Nanobody variants against a YqaI-like protein

The target is a YqaI-like protein from Paenibacillaceae, or possibly one domain of it. Its binding site combines strands, loops and a few helical residues, mixing acidic side chains with hydrophobic ones.

Target sequence: MSVKIAIVEKKLSGEMKTIHEAIWNDTQISALDHANYLLVDGQEYEMLEGRLNVNSGLLEILVAAVIEDRETNKTEAD

Starting nanobody (VHH): DVQLVESGGGLVQAGGSLRLSCAASGFTSDNYSSFWGRQAPGKGREWVSGIRFPDGRAGYASSVKGRFTISRDNAKNTLYLQMNNLKPEDTALYYCARREKRPGNPFLKDYWGQGTQVTVSS

The two are predicted to dock like this:
């Protein structure tokens, strides 16, 4: 069984931005129960809530950045 | 019966300093993050600074980087925001927040304080 998912960043201002989309299987969905945060392109995010669109079948996982308003690490060590 | 209580706000002249405190009680989780937000009159909420435990990684909004320092005293369960070189545009209600995992739920819950007013005169 597979599920369309979107990882959506919710900023403190209320702005929302999709940062990742994928199709996950049951194992990937179940792994969320064991995750304290998600890594998306090397940045850490905390899970806030799930939102299921019943018409499209899209599962949105709303997340907040651990550090919201930071520059990418262009000049710093990774 | 969890609670976050901010203190340390006040009136200060531009260039001055304040240290805000956020005392936490009733929390038992070790896996959380904390942050300071602010809201100026007639404006939306703005993320100011955050810190994640246990690793202590901290971050700052570009508007405050180099002037503000977030820290925590684990023994007192208190989060601090040291604000230096204050500017009139820093005038806002400052509130702390804590984001931690709900029991039996993979999603986190936000807890908020009521805020402490910081007013910077020019």
């Amino acid at each position: 069984m597979s599920v369309k998912i979107a990882i959506v960043e919710k900023k403190l201002s209320g702005e929302m931005k999709t940062i990742h989309e994928a199709i996950w299987n049951d194992t990937q969905i179940s792994a969320l129960d064991h995750a304290n945060y998600l890594l998306v392109d090397g940045q850490e995010y905390e899970m806030l809530e799930g939102r299921l669109n019943v018409n499209s079948g899209l599962l949105e996982i709303l997340v907040a950045a651990v550090i919201e308003d930071r520059e990418t690490n262009k000049t710093e060590a990774d | 019966d969890v609670q976050l209580v901010e203190s340390g706000g006040g009136l200060v002249q531009a260039g001055g300093s304040l240290r805000l405190s956020c005392a936490a009680s009733g929390f038992t989780s070790d896996n959380y993050s904390s942050f300071w937000g602010r809201q100026a009159p007639g404006k939306g909420r703005e993320w100011v600074s955050g810190i994640r435990f246990p690793d202590g990684r901290a971050g700052y909004a570009s508007s405050v980087k180099g002037r503000f320092t977030i820290s925590r005293d684990n023994a007192k369960n208190t989060l601090y925001l040291q604000m230096n070189n204050l500017k009139p545009e820093d005038t806002a209600l400052y509130y702390c927040a804590r984001r931690e995992k709900r029991p039996g739920n993979p999603f986190l819950k936000d807890y908020w304080g009521q805020g402490t007013q910081v007013t910077v005169s020019s």

None of these binders has been made or assayed, so all structures and binding effects are computed predictions. Residues are numbered sequentially along each chain, without an antibody numbering scheme. Each design is built from and compared with the working design, the best so far, which is initially the starting nanobody.

1. What does N31T/A58M/F107I do? Prediction: It weakens binding, and the starting design stays. Beforehand, F107 in the binder's CDR3 lies along target strand residues M47, L48, E49 and G50, while binder N31 and A58 only graze target N36 and I67, respectively. The variant cannot be placed reliably on the target. Losing the broad aromatic contact is a plausible cause, though the three mutations are not separated.

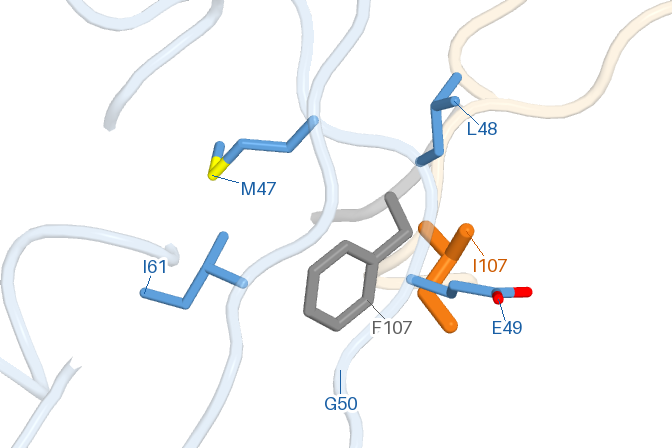
F107I near target M47 to G50, overlaid on the earlier pose, with the old side chain gray, the new one orange and target residues blue. The close-ups each come from a single predicted structure, whose polar contacts are dashed; some don't hold up in repeat predictions, and the text doesn't count them.

2. How does R99F fare? Prediction: The mutation is damaging and is dropped. R99, in the binder's CDR3, rests against target L48, with acidic E46 nearby. Phenylalanine might suit a leucine neighbor, yet no dependable binding pose emerges. This suggests that the spot prefers arginine's long, positively charged side chain to a hydrophobic ring.

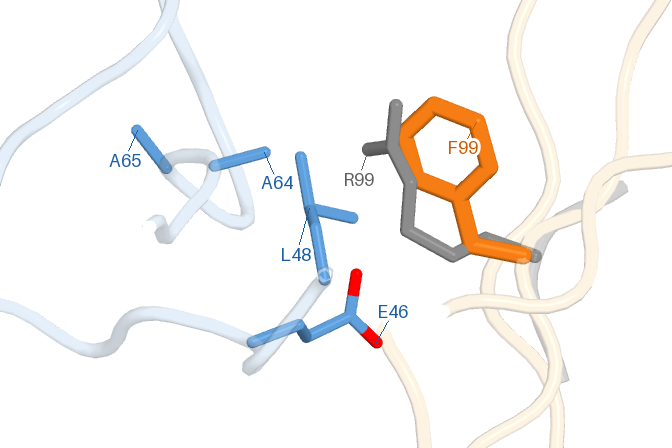
R99F overlaid on the earlier pose, beside target E46, L48, A64 and A65.

3. What follows from R52Y/K101R/F107I? Prediction: Binding weakens, so the working design is unchanged. In that design, CDR2 residue R52 meets target Y37 and V66, binder K101 brushes target D33, A35 and N36, and binder F107 covers the target strand. The variant's placement is uncertain, leaving no new contacts to interpret. It shares F107I with design 1, which casts suspicion on that mutation without isolating it.

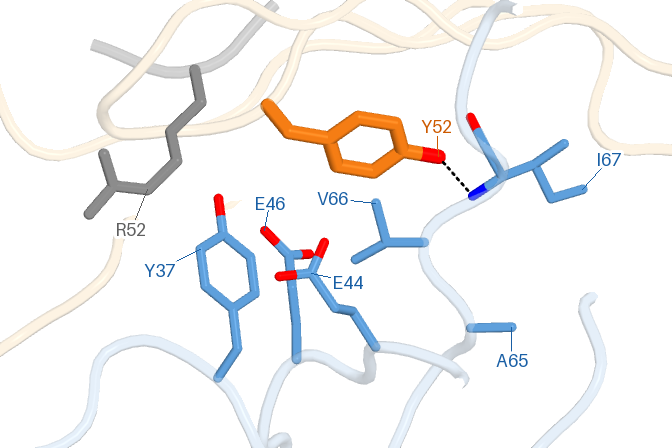
R52Y among target Y37, E44, E46, V66 and I67.

4. What is the effect of K101Q/F107Y? Prediction: The pair is damaging and is set aside. Binder K101 has only glancing contacts to lose, whereas F107 lies against four consecutive target residues. Tyrosine keeps the ring but adds a hydroxyl that may be awkward to bury there. That remains an inference, since the variant has no trustworthy pose and also loses a positive charge.

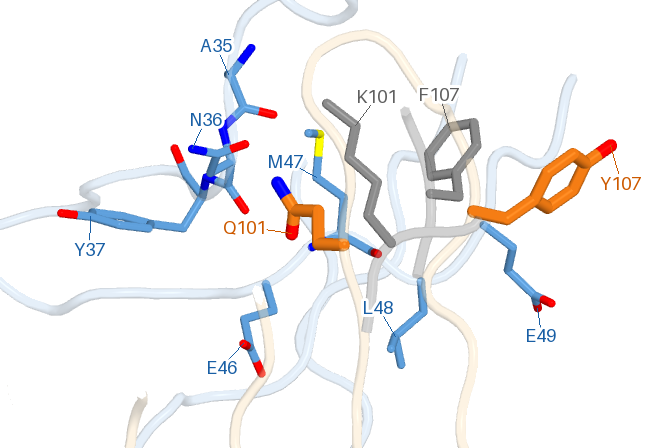
F107Y and K101Q overlaid on the earlier pose, with target A35 to Y37 and E46 to E49.

5. How does the interface respond to R52Y/R57K? Prediction: The modelled interface improves, and this becomes the working design. Where binder R52 met target Y37 and V66, Y52 lies against E46, V66, I67 and E68 and hydrogen-bonds to the I67 backbone. Binder position 57 moves from target I67 to E68 as the pose shifts. Binder F53 gains a backbone hydrogen bond to target Y37, and binder A58 pairs backbones with target D69. Less favorably, binder W47 leaves target E68, and binder D55 approaches that like charge. Tyrosine's mix of packing and hydrogen bonding may settle CDR2, but the credit belongs to the pair.

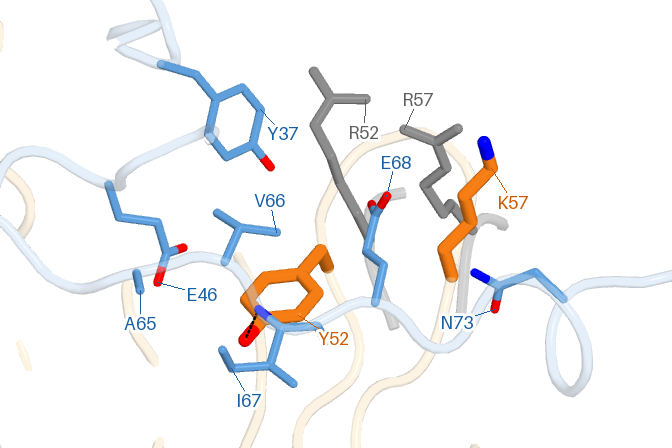
R52Y and R57K with target Y37, E46, V66, I67 and E68.

6. What does A58I change? Prediction: It strengthens binding and is carried forward. Binder position 58 keeps the same backbone hydrogen bond with target D69, so its own contacts do not explain the gain. Elsewhere, binder K57 forms a salt bridge with target E44, binder D55 no longer sits near target E68, and binder Y52 gives up packing against target I67 and E68. The benefit may be indirect, through better placement of CDR2's charges.

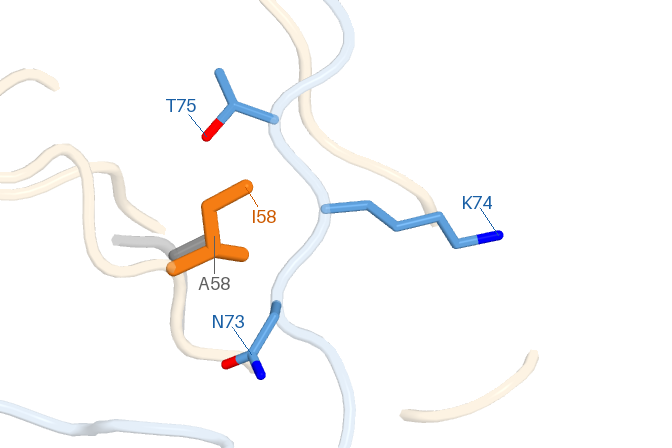
A58I beside target N73, K74 and T75.

7. How does F35L/K57R/D110E compare? Prediction: The combination is advantageous and becomes the working design. Binder R57 keeps lysine's salt bridges with target E44 and E68 and also reaches N73. Binder L35 retains only a trace of phenylalanine's contact with target L12, while binder E110 just reaches target L48, where aspartate had no lasting partner. Binder K65 also gains a salt bridge with target D69. Fuller pairing with the acidic loop may help, but no single mutation can be credited.

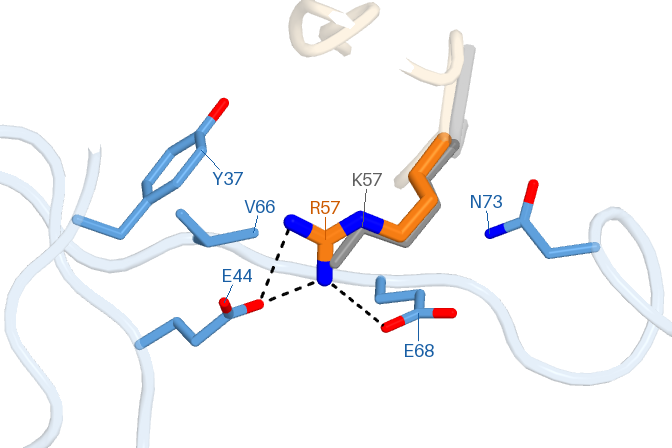
K57R with target Y37, E44, V66, E68 and N73.

8. What happens with R57K/I58G? Prediction: The pair is tolerated, with binding about level, and the working design stays. Binder K57 still rests on target E68 but lacks both salt bridges. Binder G58 loses isoleucine's contacts with target T72 and N73 while keeping the backbone bond to D69. New backbone hydrogen bonds, from binder G59 to target I67 and binder Y60 to target D69, may compensate, as may renewed packing of binder Y52 against target I67.

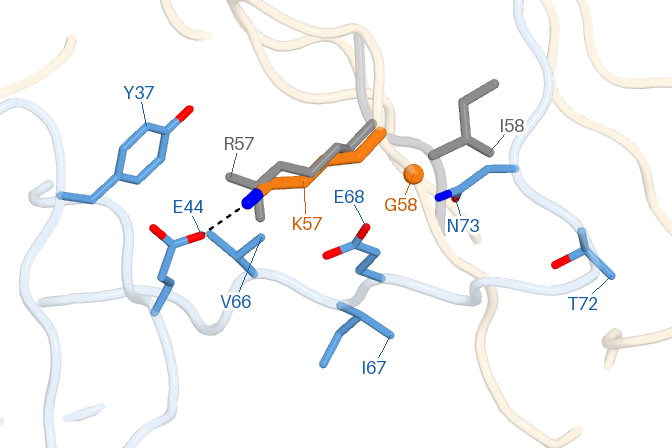
R57K and I58G with target E44, I67, E68, T72 and N73.

9. What does F53N/R57N do to binding? Prediction: It weakens binding sharply and is not kept. Binder F53 leans on target N36 and makes a backbone hydrogen bond to Y37, whereas N53 holds no persistent contact. Binder N57 scarcely reaches target E44, and the salt bridges to E44 and E68 disappear. Short, neutral asparagines seem unable to replace this combination of a ring and a long cation.

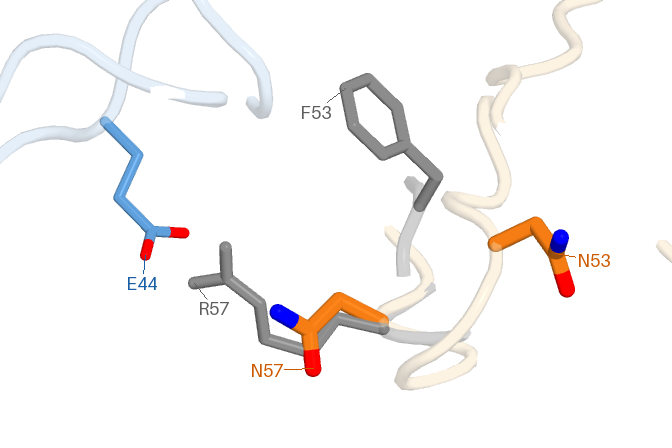
R57N and F53N with target E44, the old binder overlaid on the new pose.

10. How does L35V/I58N/P106M fare? Prediction: The modelled interface deteriorates greatly, and the working design stands. Binder V35 picks up target V66, but binder N58 loses target D69, T72 and N73 and merely brushes I67. Binder M106 keeps target L32 without proline's contacts to D33 and M47. Hydrogen bonds from binder Y52 to target I67 and binder R45 to target S13 also go. New contacts through binder W47 and S62 apparently cannot offset these scattered losses.

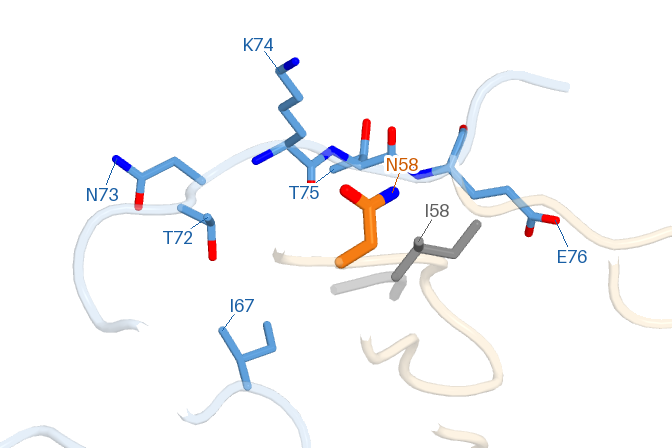
I58N with target I67 and T72 to E76.

11. What comes of I58Y/P106I? Prediction: Binding is essentially unchanged, and neither mutation is adopted. Binder Y58 preserves the backbone hydrogen bonds to target D69 and N73, and its packing moves from T72 to N73. Binder I106 holds target L32 and D33 but loses M47, while binder G59 pairs backbones with target I67. Together with design 8, this suggests that position 58 accepts very different sizes when its backbone pairing survives.

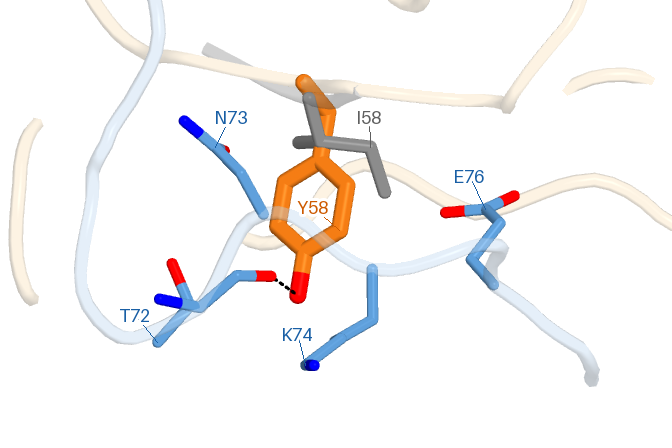
I58Y beside target T72, N73, K74 and E76.

12. What is the effect of L35W/F53V/K101S? Prediction: The set is severely damaging and is dropped. Binder L35 and K101 touch the target only lightly, while F53 engages target N36 and Y37. No credible pose remains after the change. Tryptophan could crowd the interface, or valine could fall short of phenylalanine's reach, but the contacts cannot settle the cause.

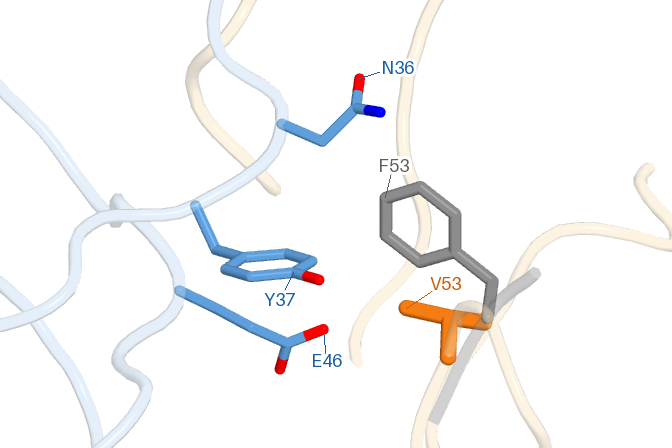
F53V near target N36, Y37 and E46.

13. How does S33N/F53R/F107L compare? Prediction: Binding weakens, so the working design remains. N33, in the binder's CDR1, keeps serine's hydrogen bond to target E46 and adds one to Y37. However, binder R53 loses target N36 despite retaining its backbone bond, and binder L107 no longer reaches target G50. Binder Y52 also loses its bond to target I67, and binder R57 releases target E68. The extra hydrogen bond seems a poor trade for these losses.

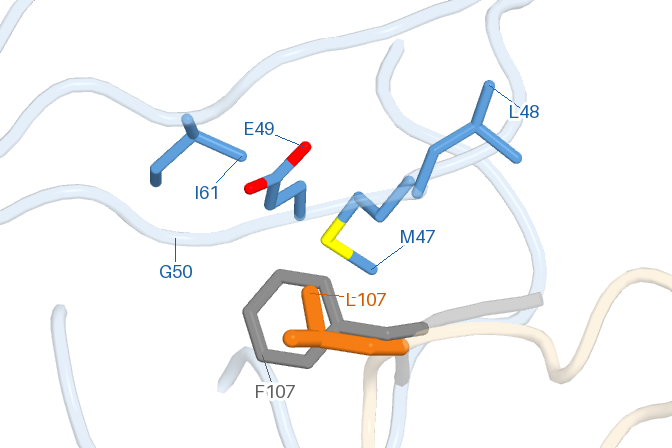
F107L with target M47 to G50 and I61.

14. What follows from Y52D/R99K? Prediction: Binding becomes much weaker, and the pair is rejected. In the working design, Y52 contacts target E46 and V66 and bonds to the I67 backbone, while binder R99 forms a salt bridge with target E46 and rests on L48. The variant has no well-defined pose. Aspartate removes the ring and would bring negative charge near target E46, a likely penalty, though lysine may also substitute poorly for arginine.

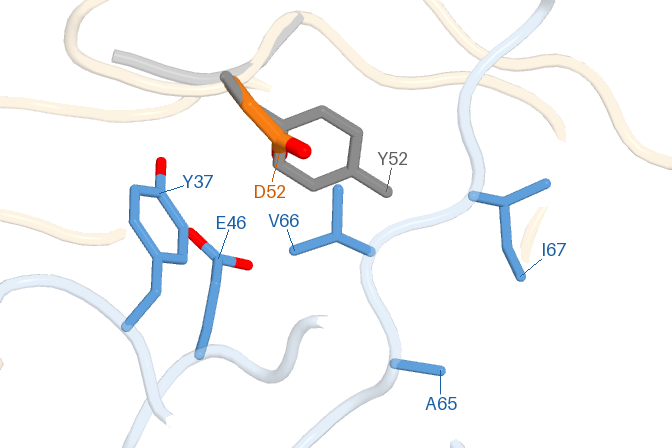
Y52D overlaid on the earlier pose, with target Y37, E46, V66 and I67.

15. What does S33V/Y52I/K101W do? Prediction: It is strongly damaging and is not carried forward. Valine lacks the hydroxyl of binder S33, which hydrogen-bonds to target E46, and isoleucine cannot reproduce the bond from binder Y52 to target I67. Binder W101 adds bulk where lysine only skimmed target A35 and N36. Lost polar contacts are a reasonable explanation, but the variant's pose is too uncertain to confirm it.

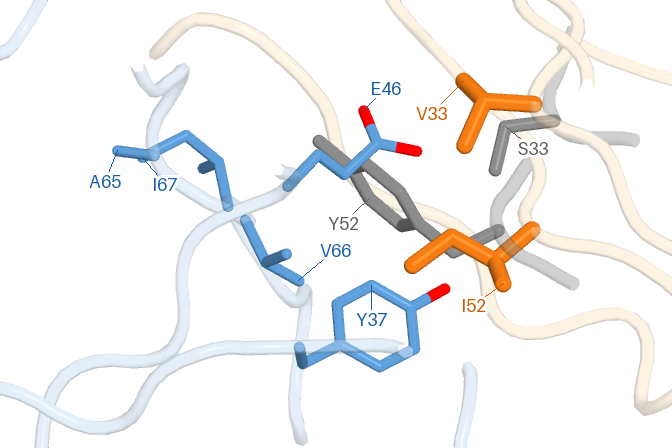
Y52I and S33V overlaid on the earlier pose, with target Y37, E46, V66 and I67.

16. How does the interface respond to R57T? Prediction: The modelled interface deteriorates, so arginine stays. Binder R57 forms salt bridges with target E44 and E68 and touches N73, whereas T57 finds no stable partner. Hydrogen bonds from binder Y52 to target I67 and binder I58 to target D69 vanish too, although binder P54 gains contact with target Y37. Since lysine is accommodated in design 8, length and positive charge here probably help hold CDR2 in place.

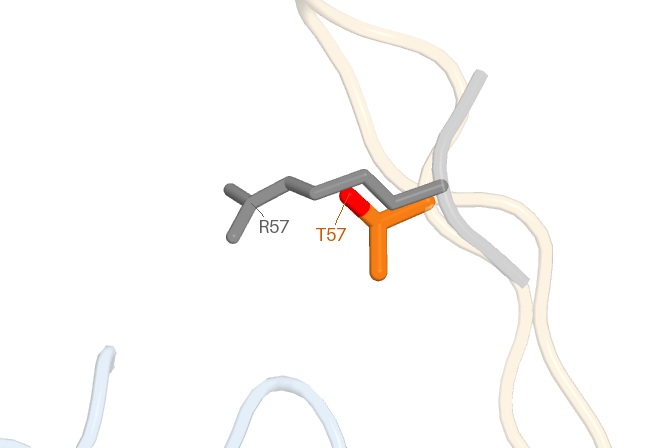
R57T, the old binder overlaid on the new pose, with no target residue drawn.

17. What happens with S33R/R99Y? Prediction: Binding weakens greatly, and the working design is retained. Binder R33 replaces serine's hydrogen bond to target E46 with a salt bridge, while binder Y99 keeps target L48 but loses arginine's bridge to E46. Binder F53 also comes away from target N36 and Y37. Moving the positive charge to another position appears to preserve the pairing at the expense of the surrounding fit.

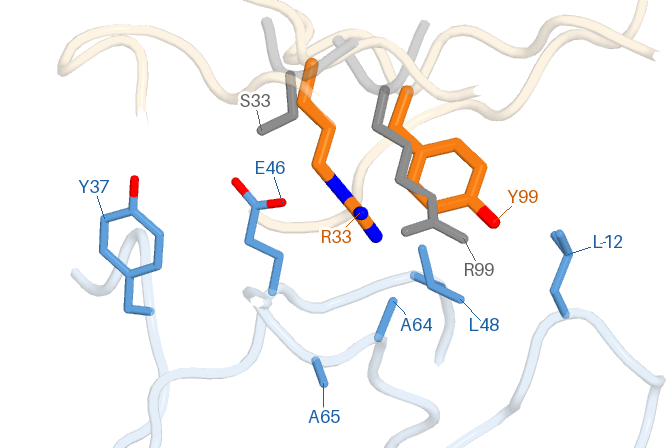
R99Y and S33R with target L12, Y37, E46 and L48.

The best overall is design 7, which is predicted to bind far better than the start and has a confidently modelled interface. It differs from the start by F35L/R52Y/A58I/D110E, with position 57 back at arginine.

Final nanobody: DVQLVESGGGLVQAGGSLRLSCAASGFTSDNYSSLWGRQAPGKGREWVSGIYFPDGRIGYASSVKGRFTISRDNAKNTLYLQMNNLKPEDTALYYCARREKRPGNPFLKEYWGQGTQVTVSS

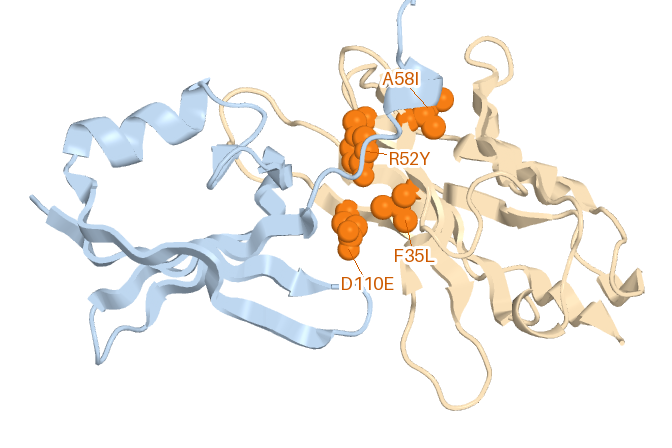
The whole final complex, with the target pale blue, the binder pale orange and side chains that differ from the start as orange spheres.

For this target, the predictions favor aromatic packing combined with long, positive side chains facing its acidic residues. On the binder, that means tyrosine at 52 to meet target E46, V66 and the I67 backbone, phenylalanine at 53 beside target N36, and phenylalanine at 107 along target M47 to G50. They favor arginine or lysine at binder position 57, near target E44 and E68, and arginine at 99 with a small, polar serine at 33, both facing target E46. Support for binder positions 33, 52, 53 and 107 comes only from combined mutations.

The modelled interface also draws on backbone pairing, from binder I58 to target D69 and binder L108 to target M47. Isoleucine is favored over alanine at 58, although glycine and tyrosine are tolerated in combination. In the binder's framework, R45, W47 and W112 gather around target L12, and K65 pairs with target D69. The predictions argue against short neutral residues at binder position 57, aromatic rings at 99, acidic or aliphatic residues at 52, replacing F53 or F107, and changes that undo CDR2's hydrogen bonds to the target backbone at I67 and D69.